# Nanobody edits against a Klebsiella FimD/PapC C-terminal domain

The surface covered by the nanobody consisted of several strands and their adjoining loops on a FimD/PapC C-terminal domain-containing protein from Klebsiella. It offered aromatic rings, accessible backbone and a few charged side chains. Every statement about binding here derives from computed structures, with nothing measured experimentally.

Target sequence, possibly a single domain of the protein: MKISYQARQGYPLLITVTGAAHPLPFGTEVHDASGRTVGYVGQGGQIYARVEQVRGVLTVRAGEQSCRLAYVLSNGQAETLEQLSLRCE

Starting nanobody: QVQLVESGGGLVQAGGSLRLSCAASGYSISTKDMGWYRQAPGKERELVAGITSSGSTTYYADSVKGRFTISRDNAKNTVYLQMNSLKPEDTAVYYCAAMDYSPFFTMYWGQGTQVTVSS

The two are predicted to dock like this:
Amino acid sequence: MKISYQARQGYPLLITVTGAAHPLPFGTEVHDASGRTVGYVGQGGQIYARVEQVRGVLTVRAGEQSCRLAYVLSNGQAETLEQLSLRCE
Amino acid sequence: QVQLVESGGGLVQAGGSLRLSCAASGYSISTKDMGWYRQAPGKERELVAGITSSGSTTYYADSVKGRFTISRDNAKNTVYLQMNSLKPEDTAVYYCAAMDYSPFFTMYWGQGTQVTVSS
């Protein structure tokens, strides 16, 4: 049986990542501060995520590389994709 | 209606090989980036290998690089993971996933297939 995830409530994000030592591999999972998977790295290295809070921290781990991405939403509208550029720290 | 079905798992001795298959139905994978993930008990799920829709780009986790090969056969609507030189550390449930970027990003997951590597 195929299991499909229905889109969760929250704010959809498209994140361009800067400052990563190596390109993030597509398919890498993105976690929130509680450790839940809230998104994935897509082709081209952008992050697709859905978050429940208008500010927070996301973590992406790939091999030895770890990225901390702090975000603050400008719009905070659940129906509108928010595009951000965040530095890997 | 979209369905991904993994097969090819099983019990194998260290140093052995297995070939996993992921057959898709309900849509075509020819435009989808595909990945293999694994999860051992008590551990986070990890991306093992990925392949772009065109097949032009692959990714491998450092722990499997040189031992595993991902490939796709779009005519059969199937993606494969060839696993060679297996180690007990490779023991996990292996999941196939399809990445759909439109209109919002969606992951479609298979049910998983168990791979057990005995020492």

Residues are numbered sequentially along each chain, without an antibody numbering scheme. Initially, the binder's CDR1 and CDR2 lay against target residues P25, F26 and Q43, while CDR3 reached across to P12, Y40, G42 and Y48. In the framework, Y37 hydrogen-bonded to the backbone of the target's G27, and E44 and R45 formed salt bridges with its R61 and E29, respectively. Each mutant was made from, and compared with, the best design so far, termed the parent.

## 1. Y108Q

The CDR3 edit Y108Q left predicted affinity essentially unchanged. The tyrosine had only grazed the target's I3, and glutamine made no persistent contact, suggesting that the ring contributed little directly. The starting design remained the parent.

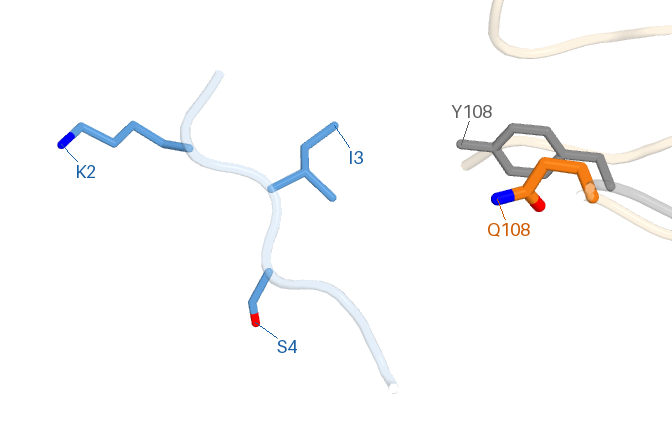
Y108Q near target residues K2, I3 and S4, with the old side chain in gray, the new one in orange and the target's residues in blue. Dashes in these pictures mark polar contacts in a single prediction; the text goes by what most predictions agree on, which may be fewer bonds.

## 2. G50N

With G50N in CDR2, predicted affinity was higher. Glycine had scarcely reached the target's F26, whereas asparagine packed against it and hydrogen-bonded to its backbone. The binder's M99 lost its own contact with F26, but a small amide that both filled space and satisfied a backbone group apparently outweighed this. The mutant became the parent.

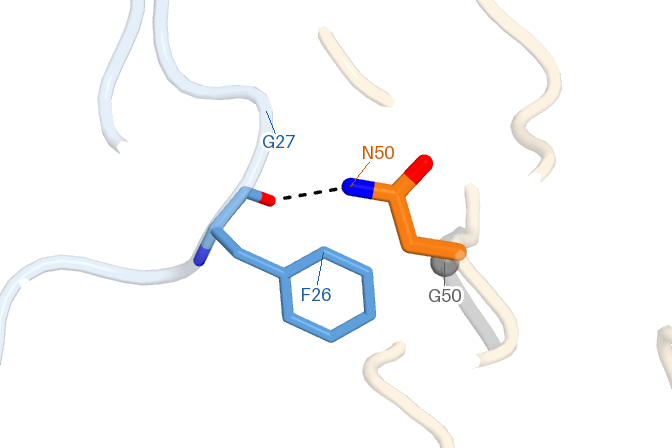
G50N beside target residues F26 and G27.

## 3. Y59S/T106S

Y59S/T106S had lower predicted affinity and was discarded. In CDR2, Y59 had rested on the target's P25, a favorable pairing of rings that serine could not reproduce. CDR3 position 106 made no lasting contact with either side chain. Elsewhere, the binder's Y101 lost its packing on target G42 and its hydrogen bond to the Q43 backbone, while M99 gained contact with target Y40. Removing the tyrosine was the likelier cause, although the edits were not separated.

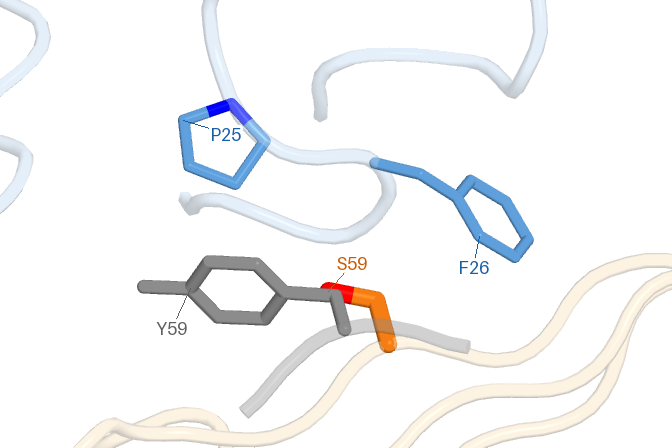
Y59S beside target residues P25 and F26.

## 4. F104S/Y108R

Predicted affinity was about the same for the CDR3 pair F104S/Y108R, and the parent was retained. In this parent, F104 only brushed the target's A7 and R50, and Y108 had no stable partner. Neither replacement engaged the target, and the binder shifted its pose. There was apparently little packing to lose at these positions.

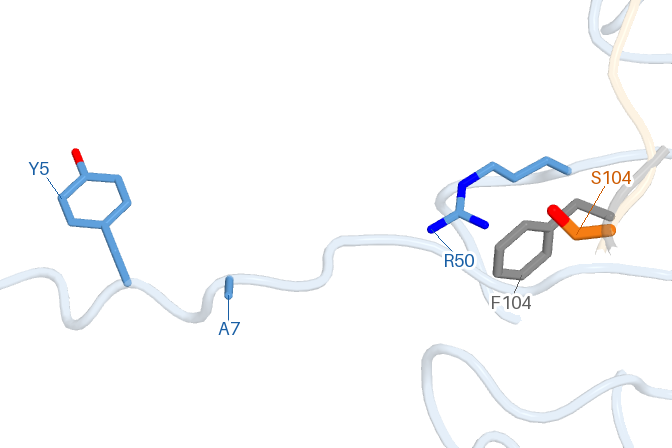
F104S near target residues Y5, A7 and R50.

## 5. I51F

The CDR2 edit I51F lowered predicted affinity and was not kept. Both side chains made only marginal contact with the target's F26, and the binder's M99 actually regained its packing there. The contacts did not explain the decline, though a larger ring may have fitted poorly within the nanobody itself.

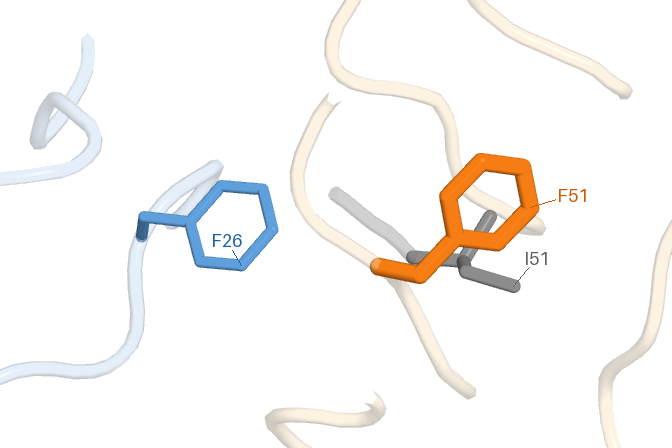
I51F near the target's F26.

## 6. N50H

Predicted affinity was lower with N50H in CDR2. Histidine still packed against the target's F26 but lacked the backbone hydrogen bond. As the pose moved, binder residues D33 and T52 left F26 and T52 also left Q43, while L47 and Y59 settled on F26 and M99 on target Y40. The bulkier, rigid ring probably could not place a donor where the amide had. Asparagine was retained.

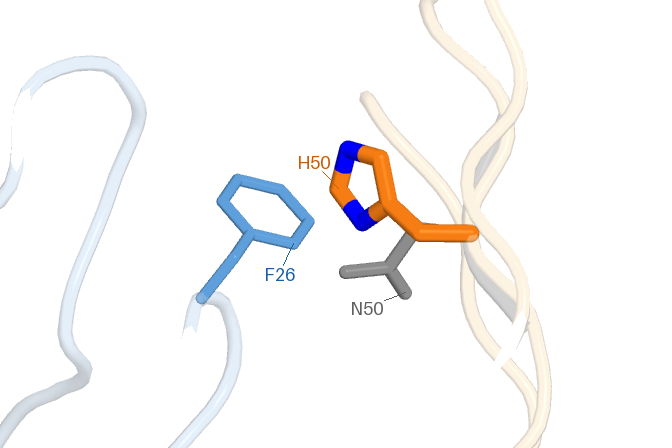
N50H beside the target's F26, with the old binder superimposed on the new pose.

## 7. Y108G

Y108G in CDR3 gave lower predicted affinity, leaving the parent in place. Neither residue held a contact with the target, yet the pose changed and framework W109 came away from target Y40. New contacts from the binder's M99 and D100 backbone to Y40, and from Y59 to target F26, did not compensate. Because glutamine had been tolerated here, the flexibility of glycine may have unsettled the base of the loop.

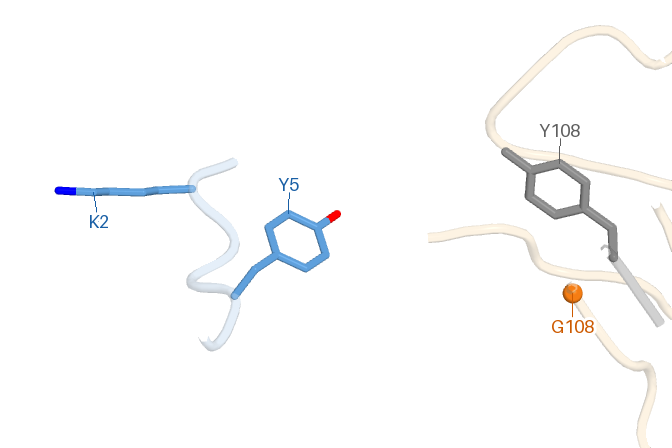
Y108G near target residues K2 and Y5.

## 8. D33S

Introducing D33S into CDR1 resulted in lower predicted affinity, and the edit was dropped. Aspartate had packed against the target's F26. Serine instead packed on and hydrogen-bonded to Q43, while the binder's F104 gained contact with target R50. The new hydrogen bond seemed a poor exchange for a side chain long enough to reach F26.

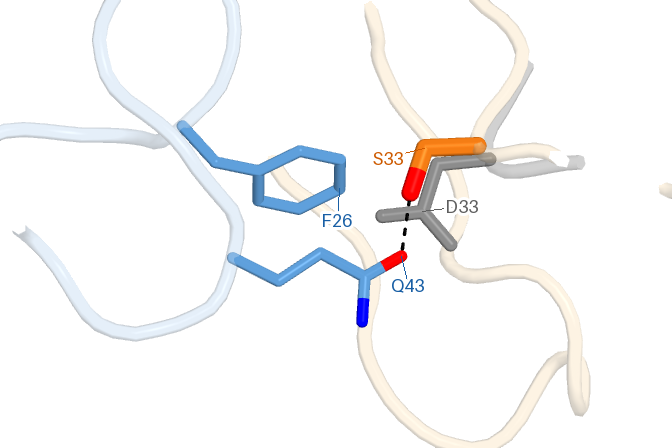
D33S with target residues F26 and Q43.

## 9. T52V/Y108F

For T52V/Y108F, predicted affinity was lower than the parent's, so neither edit was carried forward. Each removed a hydroxyl while roughly preserving shape. Valine in CDR2 kept threonine's packing on target F26 and Q43, and CDR3 position 108 remained unengaged. The salt bridge from framework E44 to target R61 disappeared, which may have mattered, but the local contacts did not explain why.

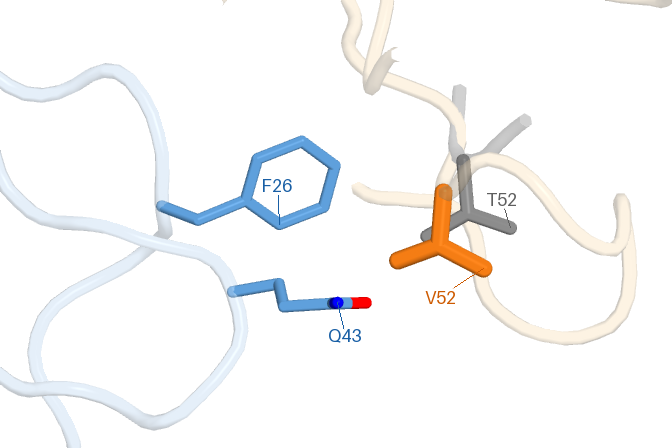
T52V beside target residues F26 and Q43.

## 10. T106I/M107F

The CDR3 mutant T106I/M107F showed lower predicted affinity and was set aside. Position 106 stayed out of steady contact, and phenylalanine, like methionine, packed on the target's Y40. In a shifted pose, binder residues M99 and Y101 also met Y40 and D33 hydrogen-bonded to target Q43, but W109 lost its hold on Y40. A rigid ring may have suited this crowded spot less than flexible methionine, though an effect of isoleucine could not be excluded.

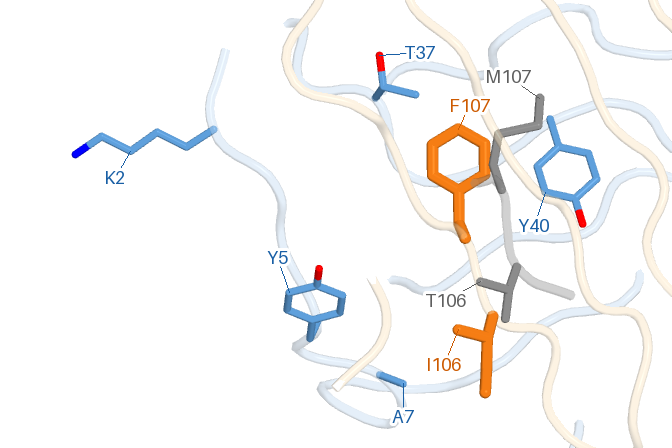
M107F and T106I with target residues K2, Y5, A7, T37 and Y40.

## 11. Y101R

Y101R in CDR3 made no appreciable difference to predicted affinity, and the parent stood. Arginine preserved the tyrosine's packing on target Y48 but lost the contact with G42 and the hydrogen bond to the Q43 backbone. The pose adjusted, with the binder's F105 moving from target Y40 to P12 and L13, M99 moving from G27 to Y40, and W109 leaving Y40. Gains and losses appeared to balance, implying that tyrosine was not essential here.

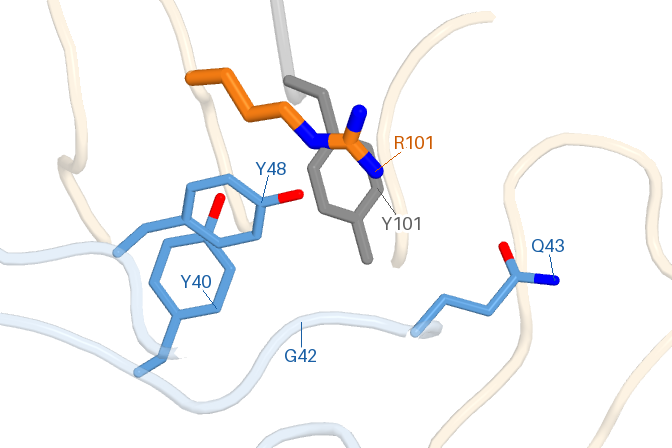
Y101R among target residues Y40, G42, Q43 and Y48.

## 12. T52W/T106F

Predicted affinity was much lower for T52W/T106F, which was rejected. No reliable binding pose emerged, so the new contacts could not be assessed. In the parent, CDR2's T52 had fitted against target F26 and Q43, whereas CDR3's T106 had no regular partner. Tryptophan was plausibly too large for its site, but both edits added bulk.

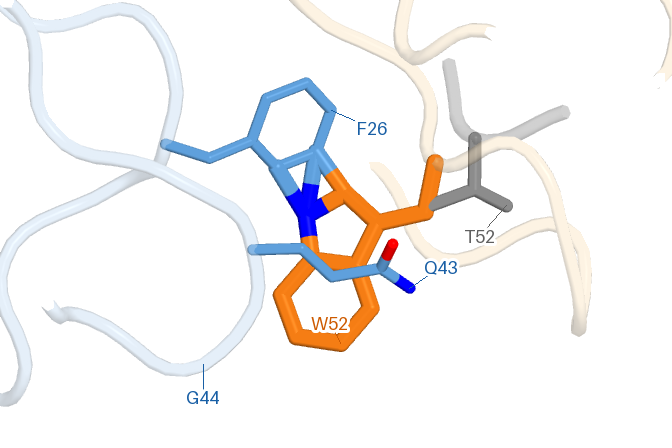
T52W near target residues F26, Q43 and G44.

## 13. S28T/Y101E

S28T/Y101E had much higher predicted affinity and became the parent. CDR1 position 28 formed no lasting contact before or after. In CDR3, glutamate gave up the tyrosine's packing on target Y48 while keeping the contact with G42 and the hydrogen bond to the Q43 backbone. The pose shifted, bringing binder residues T58 and M99 onto target F26. A slimmer side chain, with a carboxylate well suited to accepting backbone hydrogen bonds, may have allowed closer seating, although neither edit was tested alone.

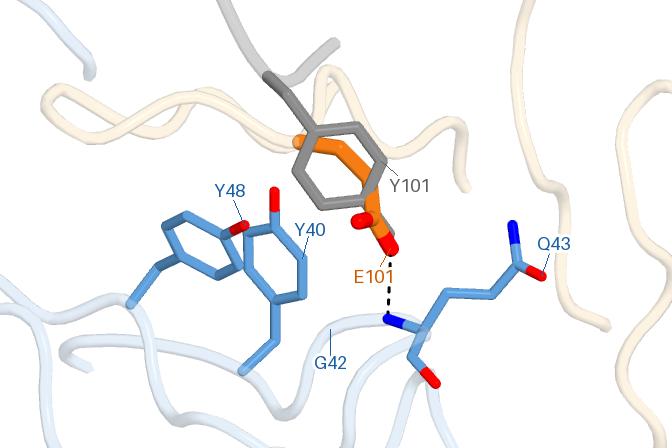
Y101E among target residues Y40, G42, Q43 and Y48.

## 14. S102L/F104L

The CDR3 edits S102L/F104L led to much lower predicted affinity and were not adopted. Position 102 remained unengaged. In this parent, F104 packed on the target's P12, whereas leucine only skimmed P12 and R50. The ring may have mattered more than when F104S was tolerated in an earlier pose, or leucine at 102 may have disturbed the loop.

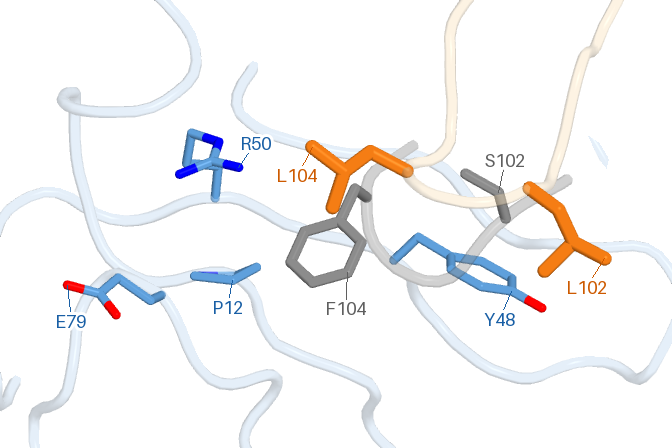
F104L and S102L with target residues P12, Y48, R50 and E79.

## 15. N50G/T106R

With N50G/T106R, predicted affinity was far lower, and the parent was kept. Restoring glycine in CDR2 removed the backbone hydrogen bond and most of the contact with target F26. In CDR3, arginine replaced an unengaged threonine and brought a positive charge near the target's R50. The pose moved, separating the binder's T58 from F26 and M99 from G27. New contacts from its Y37 to target E29, and from E101 to Y40 and Y48, were insufficient. Both the missing amide and charge repulsion plausibly contributed.

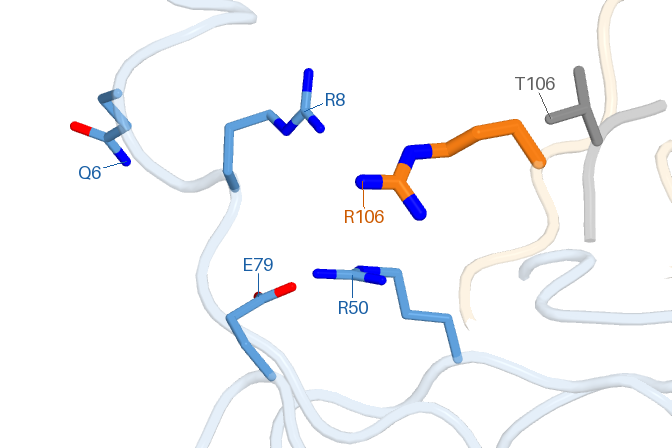
T106R near target residues Q6, R8, R50 and E79.

## 16. D33N/T52D

D33N/T52D yielded higher predicted affinity and replaced the parent. In CDR1, asparagine kept the aspartate's packing on target F26 and hydrogen bond to Q43, though it no longer packed on Q43. In CDR2, aspartate lay against F26 as threonine had, while the binder's T58 lost contact with that residue. The contacts offered no clear explanation. Together the edits moved a negative charge from position 33 to 52 with little change in size, perhaps to a more comfortable environment.

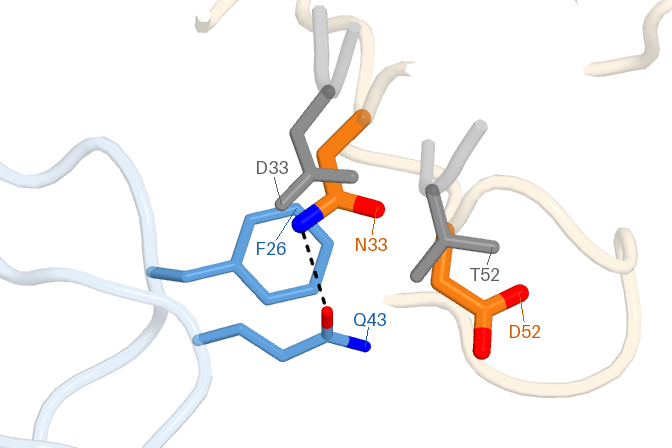
D33N and T52D beside target residues F26 and Q43.

## 17. I51Y/E101H

Predicted affinity was much lower with I51Y/E101H, and the parent was retained. Tyrosine in CDR2, like isoleucine, hardly reached the target's F26. Histidine in CDR3 maintained the packing on Q43 and the hydrogen bond to its backbone but exchanged G42 for Y48, and the binder's M99 lost target G27. The cost of I51F suggested that an aromatic residue at 51 was again unfavorable, although the loss of glutamate could also have contributed.

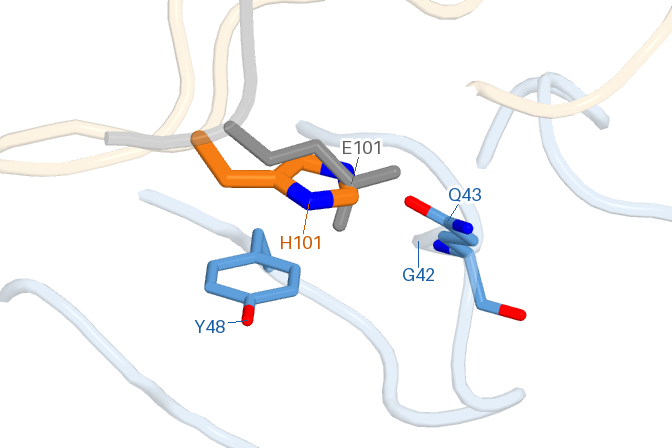
E101H with target residues G42, Q43 and Y48.

## The resulting design and the target's preferences

The best design was mutant 16, carrying S28T/D33N/G50N/T52D/Y101E. Its predicted affinity was much higher than that of the starting nanobody, and its interface was modelled with confidence.

Final sequence: QVQLVESGGGLVQAGGSLRLSCAASGYTISTKNMGWYRQAPGKERELVANIDSSGSTTYYADSVKGRFTISRDNAKNTVYLQMNSLKPEDTAVYYCAAMDESPFFTMYWGQGTQVTVSS

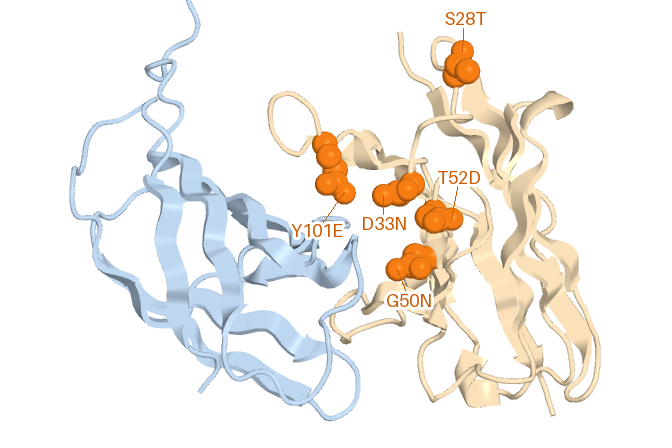
The final complex, with the target in pale blue, the binder in pale orange and side chains that differ from the start as orange spheres.

The predictions favored compact polar side chains around the target's F26 and Q43. The clearest case, supported by single edits, was asparagine at binder position 50, which bonded to the F26 backbone. N33 and D52 were favored as a pair, and glutamate at 101, introduced alongside S28T, engaged the Q43 backbone.

Aromatic and hydrophobic residues covered the surrounding surface. The binder's Y59 lay on target P25, M99 on F26 and G27, and F104 against P12, L13, Y48, A49 and L81, while F105, M107 and W109 gathered around Y40. The framework's Y37 hydrogen bond and E44 and R45 salt bridges persisted, though these residues were never edited.

The predictions disfavored glycine or histidine at binder position 50, serine at 33, aromatic residues at 51 and glycine at 108. Paired edits also cautioned against tryptophan at 52, removing the rings at 59 or 104 once they were engaged, and placing a positive charge at 106 near the target's R50.